# Substitutions in a nanobody against a Rhizophagus SAM domain-containing protein

The target was a SAM domain-containing protein from Rhizophagus, and the sequence used may represent just one of its domains.

Target sequence: MSSSASTSTDPLFEEVKGYSTEQLITYLQTKIFNFKENDFTILRNQRINGQAIVTMTQKEFSNPPFNFIYELARNLSNLIARLNNQNTSYKCLD

The site was largely helical. The target's helices supplied Thr9, Glu22, Gln23, Thr26, Tyr27, Gln29, Thr30, Lys31, Glu37 and Arg44, and its loops added Asp10, Pro11, Tyr19 and Phe33.

The binder was a nanobody of 119 residues, starting from this sequence: QVQLQESGGGLVQSGGSLRLSCAASRNISRFFAMGWYRQAPGNQRELVASILDDGFTLYVDSVKGRFTISRDIAENTVYLQMNSLNPEDTAVYYCKGEEEDGGTYYYYWGKGTQVTVSS

A model of the two together, with the target as the first chain:
């Protein structure tokens, strides 16, 4: 269902989970400002998409093949946690 | 070599609108992504809006609902419609094009256009 809603809401967990690698990279840039171009190259080379990233941990981001610096790995982990919390909150309200 | 040229910047009163244009020297259909970035004095350049070759768009939270990115492949141009401007939108706005060739990623930047929003 296409939506023309102009409200400024963050994408839902299920929307992010469906992102291609390039859609994911675009999304991450709106949330985490300390990404570098090389970090995106790593995500592309490992073919990380939305489905993959929502299951990843800070430890994974800090280790090969990603080797992201601590701040970036923490920011990603926090973002992923917020996305998963959002999904849980909606289920409780139903 | 790809050249990007921004235009449409200027001085506008708070609450006003501007439309930025970014003309490319080559067919923009070769870019998997194009975007608008901005840099205010003393700050790092930050993403404002992005559009992918499949039409997917995203915006930073501070501009959602006010700014619209679009492109016209026939005119080789990407646009940023900026509505409800406020002084915090004051910055140099840069166009970026992203291309992949043979597994290598290339990024092209315009020279920027100044946007100044007065109260």
């Amino acid at each position: 269902m296409s939506s023309s809603a102009s409200t400024s809401t963050d994408p839902l967990f299920e929307e992010v989970k469906g992102y291609s690698t390039e859609q994911l990279i675009t999304y991450l840039q709106t949330k985490i400002f300390n990404f570098k171009e090389n970090d995106f190259t790593i995500l592309r080379n490992q073919r990380i998409n939305g489905q993959a990233i929502v299951t990843m941990t800070q430890k994974e981001f800090s280790n090969p093949p990603f080797n992201f610096i601590y701040e970036l790995a923490r920011n990603l982990s926090n973002l992923i946690a917020r996305l998963n919390n959002q999904n849980t909150s909606y289920k409780c309200l139903d | 070599q790809v050249q990007l040229q921004e235009s449409g910047g200027g001085l506008v009163q708070s609450g006003g609108s501007l439309r930025l244009s970014c003309a490319a020297s080559r067919n923009i259909s070769r870019f998997f992504a194009m975007g608008w970035y901005r840099q205010a004095p003393g700050n790092q350049r930050e993403l404002v809006a992005s559009i992918l070759d499949d039409g997917f768009t995203l915006y930073v939270d501070s501009v959602k609902g006010r700014f619209t990115i679009s492109r016209d492949i026939a005119e080789n141009t990407v646009y940023l419609q900026m509505n409800s401007l406020n002084p915090e939108d004051t910055a140099v706005y840069y166009c970026k094009g992203e291309e992949e060739d043979g597994g290598t990623y290339y990024y092209y930047w315009g020279k920027g256009t100044q946007v100044t929003v007065s109260s």

Numbering runs sequentially along each chain, not by an antibody scheme. All structures and effects on binding were computed from how a predictive model judged the interface, and none was measured.

At the start, the binder's CDR2 lay over the target's Tyr19 to Tyr27, CDR3 faced Glu37 and Arg44, and Phe32 of CDR1 touched Glu22 and Arg44. The framework reached the target's Thr9, Asp10 and Gln29 to Lys31. Each design was made from, and compared with, the best one so far, called the template.

## Design 1: Y59G/Y107K

The binder's Tyr59, in CDR2, grazed the target's Thr30, while Tyr107, in CDR3, lay against Glu37 and hydrogen-bonded to it and to Arg44. Replacing them with glycine and lysine was expected to help, and this design became the template.

Lys107 still rested on Glu37 and now formed a salt bridge with it. Gly59 only brushed Thr30, which gained a contact with the binder's Leu58. Pairing opposite charges was a plausible source of the gain, although the two substitutions were not separated here.

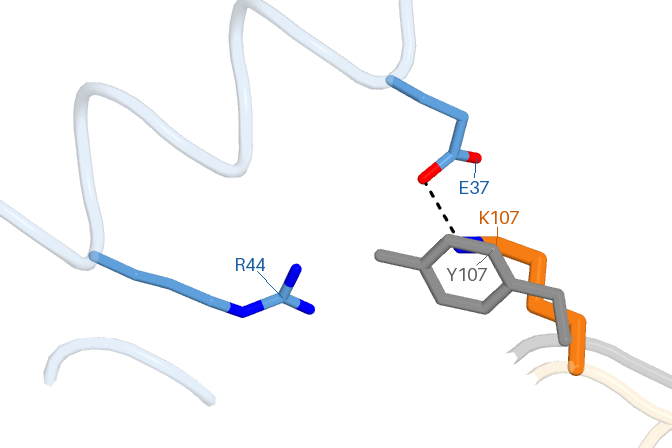
Y107K is shown with the old side chain in gray, the new one in orange, and the target's Glu37 and Arg44 in blue. Only one of the repeated predictions is pictured each time, with dashes for its possible hydrogen bonds; only those that persist from model to model count as bonds in the text.

## Design 2: F56Y

Phe56, in CDR2, sat against the target's Tyr19, Gln23 and Thr26, and tyrosine added a hydroxyl to its ring. The change was expected to hurt badly, so the template stayed.

No reliable binding pose emerged. The hydroxyl may have lacked room or a hydrogen-bonding partner, but that could only be inferred.

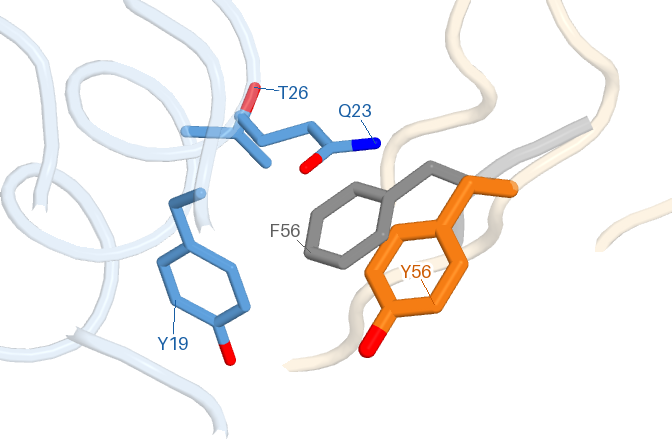
F56Y is laid onto the template's pose beside the target's Tyr19, Gln23 and Thr26.

## Design 3: G59L/K107I

Branched hydrophobic residues replaced Gly59, which just reached the target's Thr30, and Lys107, the salt-bridge partner of Glu37. This pair was expected to hurt and was dropped.

Leu59 made no lasting contact, and Ile107 only skimmed Glu37. Isoleucine cannot pair with a carboxylate, so the lost salt bridge was a likely cost, though Leu59 may have contributed.

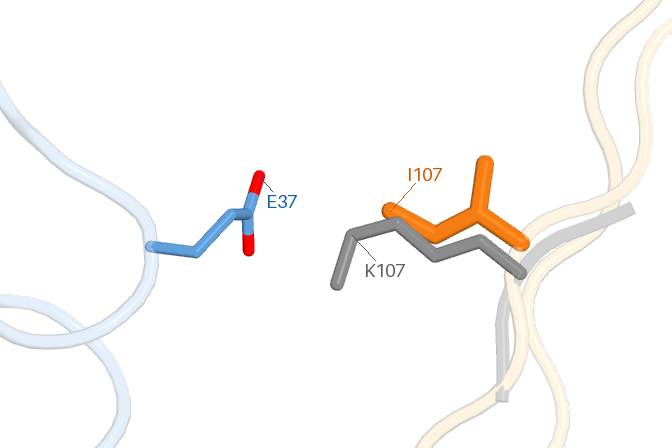
K107I is shown next to the target's Glu37.

## Design 4: L58A

Leu58, in CDR2, spread across the target's Thr26, Tyr27 and Thr30. Trimming it to alanine was expected to help, and Ala58 entered the template.

Alanine touched only Thr26, while the framework's Leu47 came to rest on Thr30. A smaller side chain perhaps let the surrounding binder surface settle more comfortably on the helix, even though the residue itself touched less.

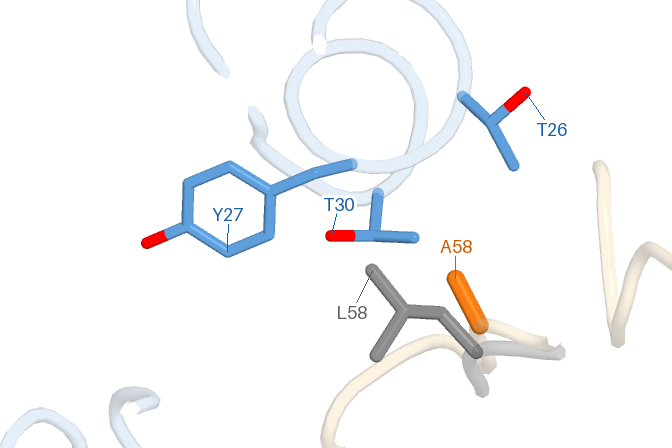
L58A is shown with the target's Thr26, Tyr27 and Thr30.

## Design 5: G59Y

Gly59, in marginal contact with the target's Thr30, was returned to the original tyrosine. The reversal was expected to help and was carried forward.

Tyr59 also only grazed Thr30, so contacts did not explain the gain. Tyrosine may have supported the nanobody's own structure better than flexible glycine. The result also suggested that Y107K had been the useful half of design 1.

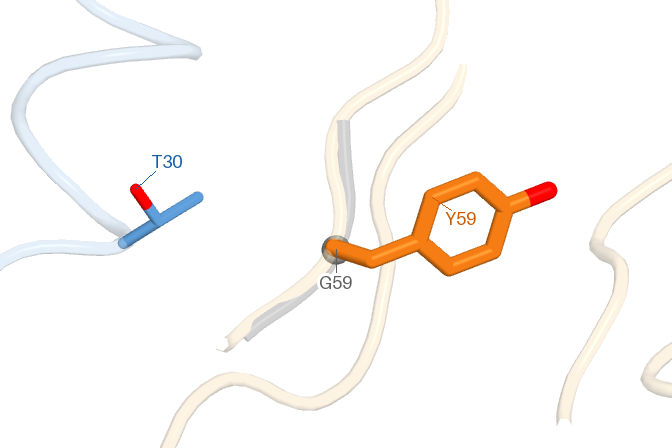
G59Y is shown near the target's Thr30.

## Design 6: D54S/Y59W

Asp54, in CDR2, hydrogen-bonded to the target's Gln23, and Tyr59 lightly touched Thr30. Serine and tryptophan in their places were expected to hurt greatly, and neither was kept.

The pose shifted. Ser54 scarcely reached Gln23, Trp59 leaned on the target's Thr7, and the binder's Leu52 left Thr26. The binder's Asp61 and Lys96 gained salt bridges to Lys31 and Glu37, respectively, but its Glu98 also approached the like-charged Glu37. Either the lost hydrogen bond or the larger ring could have unsettled the fit.

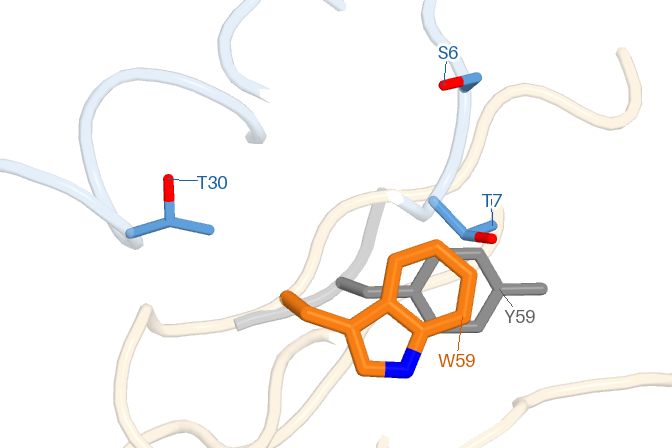
Y59W is shown with the target's Ser6, Thr7 and Thr30.

## Design 7: R30S/A58L

The binder's Arg30, in CDR1, had no consistent contact with the target and became serine. Ala58, resting on the target's Thr26, went back to leucine. Together they were expected to hurt severely, leaving the template unchanged.

Ser30 made no stable contact either, and Leu58 again covered Thr26, Tyr27 and Thr30. The binder's Leu52 lost Thr26, while its Tyr37 gained a hydrogen bond to Gln29 and the Asp61 and Lys96 salt bridges appeared. Added contacts thus did not guarantee a better prediction. A penalty for leucine agreed with design 4, but an indirect effect of R30S could not be excluded.

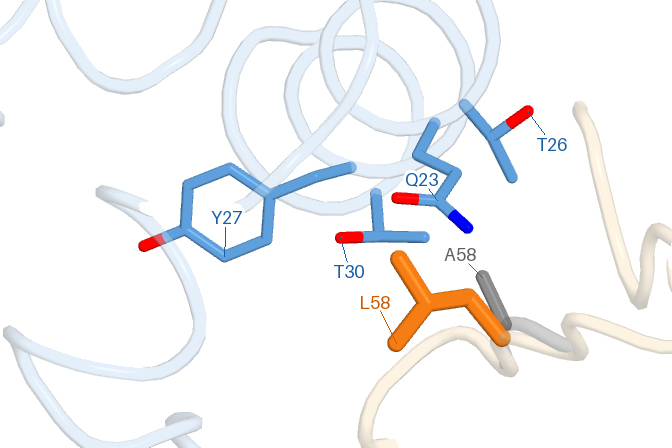
A58L is shown with the target's Gln23, Thr26, Tyr27 and Thr30.

## Design 8: L52G/D54G

In CDR2, Leu52 lay against the target's Glu22, Gln23 and Thr26, and Asp54 hydrogen-bonded to Gln23. Turning both into glycine was expected to hurt heavily, and the design was discarded.

The binder could not be placed with confidence. Removing both side chains presumably cost packing and a hydrogen bond while loosening the loop, with each substitution's share unknown.

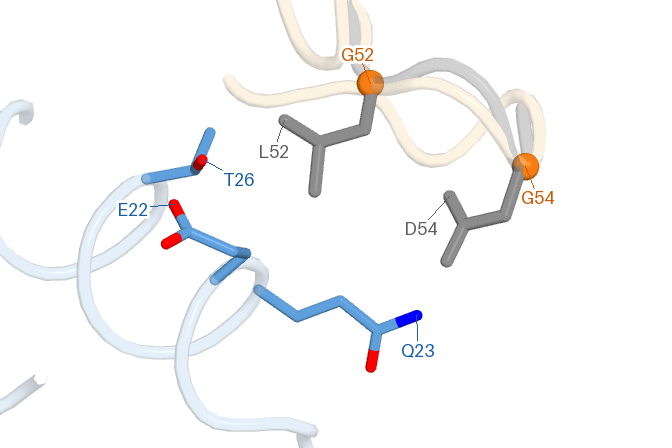
L52G/D54G is overlaid on the template's pose with the target's Glu22, Gln23 and Thr26.

## Design 9: S50N/L52Y

Two CDR2 residues grew: Ser50, which brushed the target's Thr26, and Leu52, which contacted Glu22, Gln23 and Thr26. The combination was expected to hurt a great deal and went no further.

Its pose was too uncertain to interpret. Crowding against the helix seemed likely, from the asparagine, the tyrosine or both.

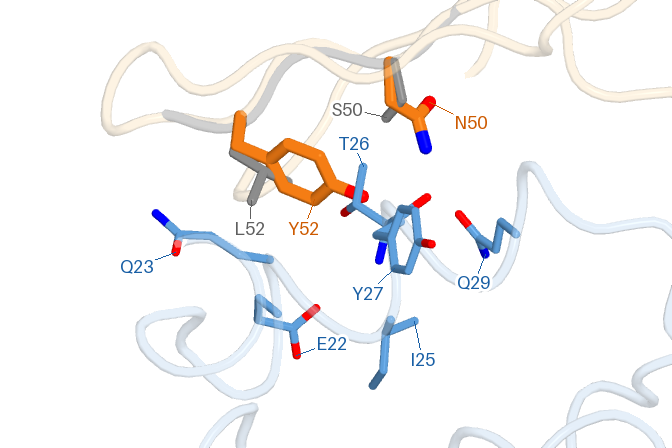
S50N/L52Y is laid onto the template's pose with the target's Glu22, Gln23, Ile25, Thr26, Tyr27 and Gln29.

## Design 10: F56V

Valine replaced the binder's Phe56, whose ring met the target's Tyr19, Gln23 and Thr26. It was expected to hurt sharply, so phenylalanine stayed.

No dependable pose was found. Valine is hydrophobic but short and branched, and probably could not cover the same surface.

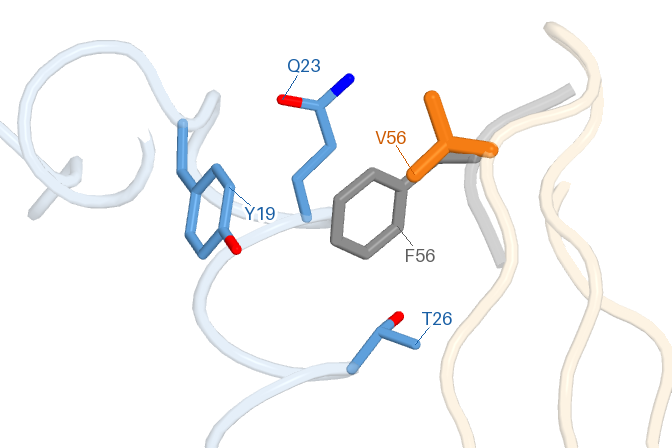
F56V is superimposed on the template's pose near the target's Tyr19, Gln23 and Thr26.

## Design 11: S50G/Y105H

Ser50 made glancing contact with the target's Thr26, and Tyr105, in CDR3, rested on Arg44. Shrinking them to glycine and histidine was expected to help, and both joined the template.

Gly50 still brushed Thr26, and His105 stayed on Arg44. The framework gained a hydrogen bond from Tyr37 to the target's Gln29, plus salt bridges from Asp61 to Lys31 and from Lys64 to Asp10. Meanwhile, the binder's Leu47 left Thr30, and Leu52 and Ala58 left Thr26. Less bulk may have let the binder reseat itself, but neither substitution could be credited alone.

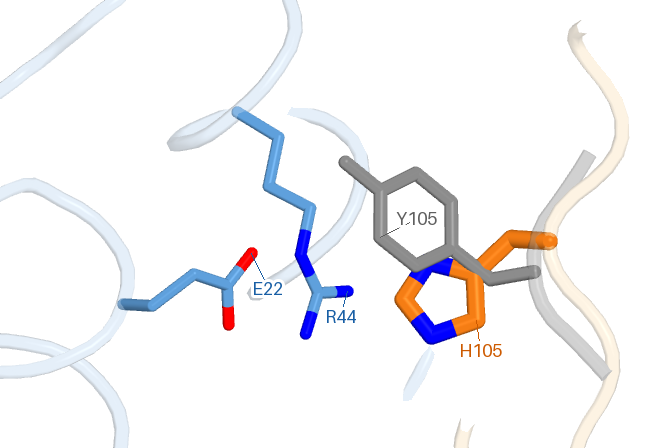
Y105H is shown with the target's Glu22 and Arg44.

## Design 12: F56V

In the new template, Phe56 still lay on the target's Tyr19, Gln23 and Thr26, and valine was tried again. Once more it was expected to hurt badly and was rejected.

The pose was again unresolved, suggesting that the changes at positions 50 and 105 had not eased the dependence on this ring.

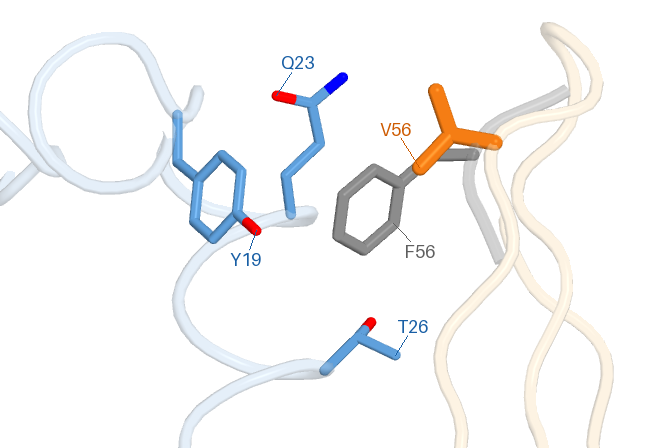
F56V is laid onto the updated template's pose with the target's Tyr19, Gln23 and Thr26.

## Design 13: F56A

Alanine cut Phe56 back to a methyl group where it faced the target's Tyr19, Gln23 and Thr26. This was expected to hurt greatly and was not adopted.

No trustworthy complex formed in the model. Unlike the trimming at position 58, this one apparently removed packing that the interface relied on.

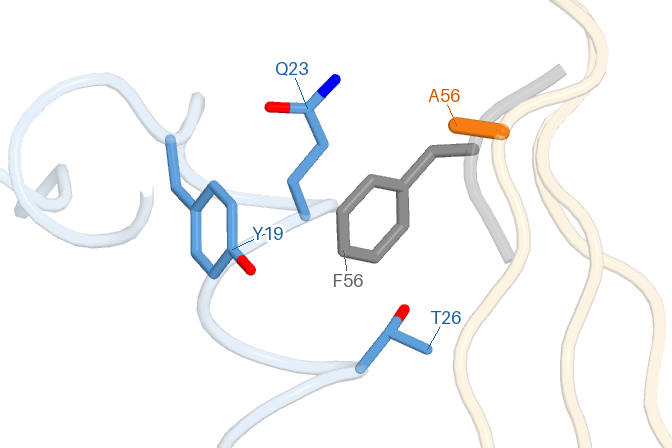
F56A is overlaid on the template's pose beside the target's Tyr19, Gln23 and Thr26.

## Design 14: F56L

Leucine offered a sizeable nonaromatic substitute for Phe56 against the target's Tyr19, Gln23 and Thr26. It was expected to hurt severely, and the template stood.

The binder's placement was uncertain. Hydrophobicity alone seemed insufficient, which pointed to the flat shape of the ring.

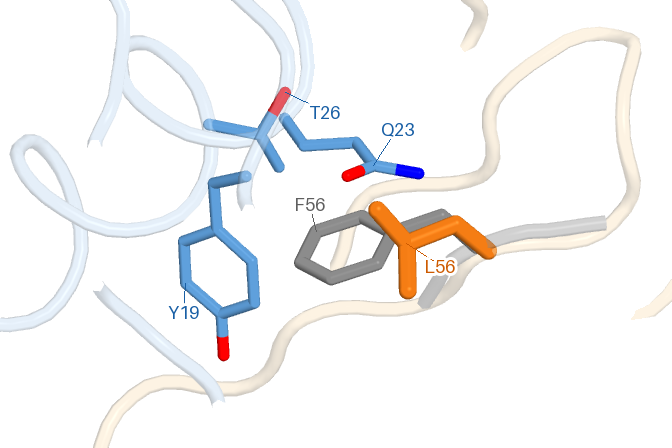
F56L is placed on the template's pose with the target's Tyr19, Gln23 and Thr26.

## Design 15: F56Q

Glutamine put a flexible, polar side chain where Phe56 met the target's Tyr19, Gln23 and Thr26. It was expected to hurt heavily and was set aside.

No credible pose resulted, although an amide could in principle hydrogen-bond to these residues. With tyrosine, valine, alanine and leucine also disfavored, the patch appeared to suit an unsubstituted phenyl ring.

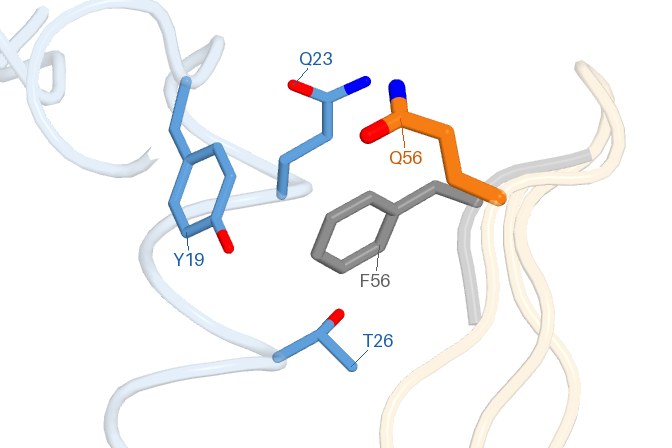
F56Q is superimposed on the template's pose near the target's Tyr19, Gln23 and Thr26.

## Design 16: A33S

The binder's Ala33, in CDR1, had no persistent contact with the target. Serine there was expected to make little difference, and the template kept alanine.

Ser33 likewise stayed clear of the target, which probably explained why the extra hydroxyl was tolerated.

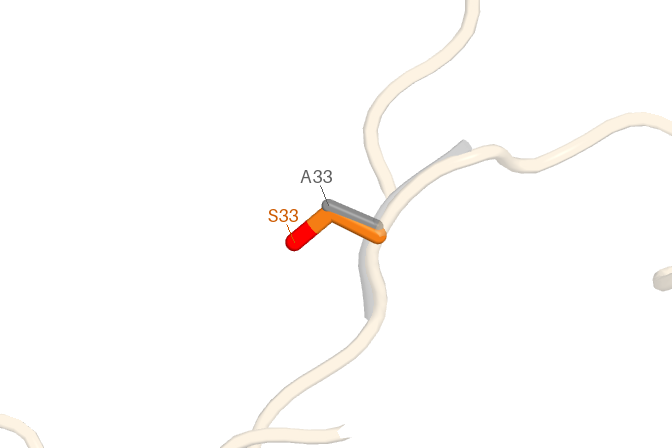
A33S is shown with no target residue close enough to be drawn.

## Design 17: H105W

His105, lying against the target's Arg44, was enlarged to tryptophan. The larger ring was expected to hurt, so histidine remained.

Trp105 also rested on Arg44, and the contacts gave no clear reason for the decline. Tryptophan often pairs well with arginine, but here its bulk may have been awkward.

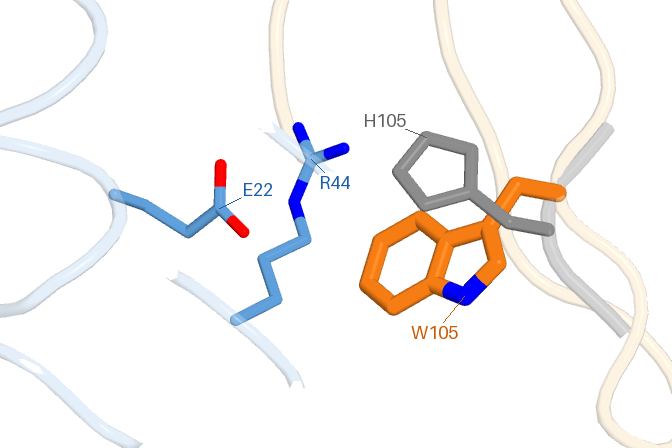
H105W is shown with the target's Glu22 and Arg44.

## Design 18: G50D

Gly50, just within reach of the target's Thr26, became aspartate. This was expected to hurt a great deal, and glycine was retained.

The model gave no convincing pose. Serine and glycine had been accommodated here, whereas the designs with asparagine or aspartate had not, suggesting a tight space. Burying a charge may have added to the cost.

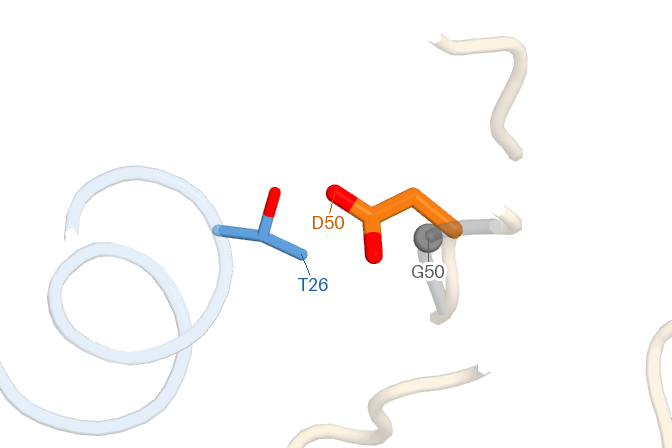
G50D is laid onto the template's pose beside the target's Thr26.

## Design 19: D54N

Asp54, hydrogen-bonded to the target's Gln23, was exchanged for its neutral counterpart, asparagine. The substitution was expected to hurt and was not kept.

Asn54 made only faint contact with Gln23, as serine had in design 6. Because asparagine is nearly the same size as aspartate, the carboxylate itself probably mattered as an acceptor for the glutamine's amide.

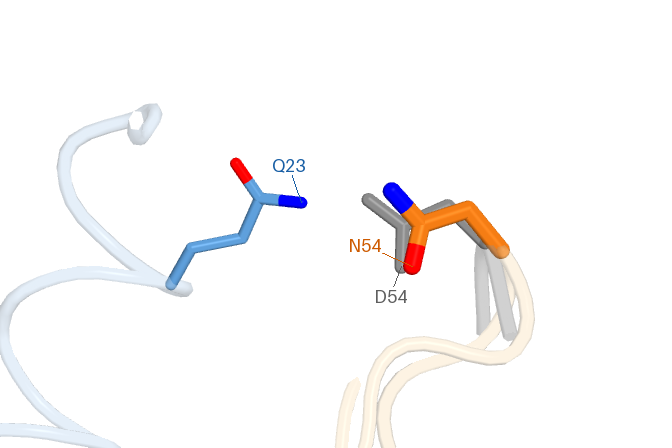
D54N is shown next to the target's Gln23.

## The final design

Design 11 was the best overall, differing from the start by S50G/L58A/Y105H/Y107K. Its interface was modelled with confidence, and its predicted binding was far better than that of the starting design.

Final sequence: QVQLQESGGGLVQSGGSLRLSCAASRNISRFFAMGWYRQAPGNQRELVAGILDDGFTAYVDSVKGRFTISRDIAENTVYLQMNSLNPEDTAVYYCKGEEEDGGTHYKYWGKGTQVTVSS

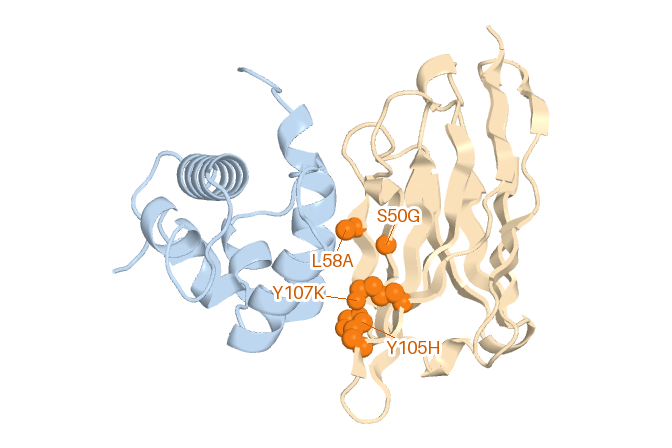
The whole final complex is shown with the target in pale blue, the binder in pale orange, and the side chains that differ from the start as orange spheres.

## What this target wants from a binder

The predictions favored a precise CDR2 fit, above all phenylalanine at binder position 56 against the target's Tyr19, Gln23 and Thr26. They favored aspartate at 54 to hydrogen-bond with Gln23, and leucine at 52 against Glu22 and Gln23, although position 52 was changed only in pairs. Nearby, small residues suited positions 50 and 58, and tyrosine was preferred to glycine at 59.

In CDR3, the favored arrangement matched charges: Lys107 and Lys96 with the target's Glu37, and Glu98 with Arg44, which also accommodated the modest ring of His105. The final framework added Tyr37 and Leu47 at the target's Gln29, Glu46 and Val60 at Phe33, Asp61 at Lys31, and Lys64 at Asp10. These framework residues, Lys96 and Glu98 were never varied, so their importance was untested.

The predictions argued against replacing Phe56, removing the carboxylate at 54, adding bulk at 50 or 58, placing tryptophan at 105 and, less certainly, giving up the positive charge at 107. Overall, they favored close fit and matched charges over sheer contact with the target.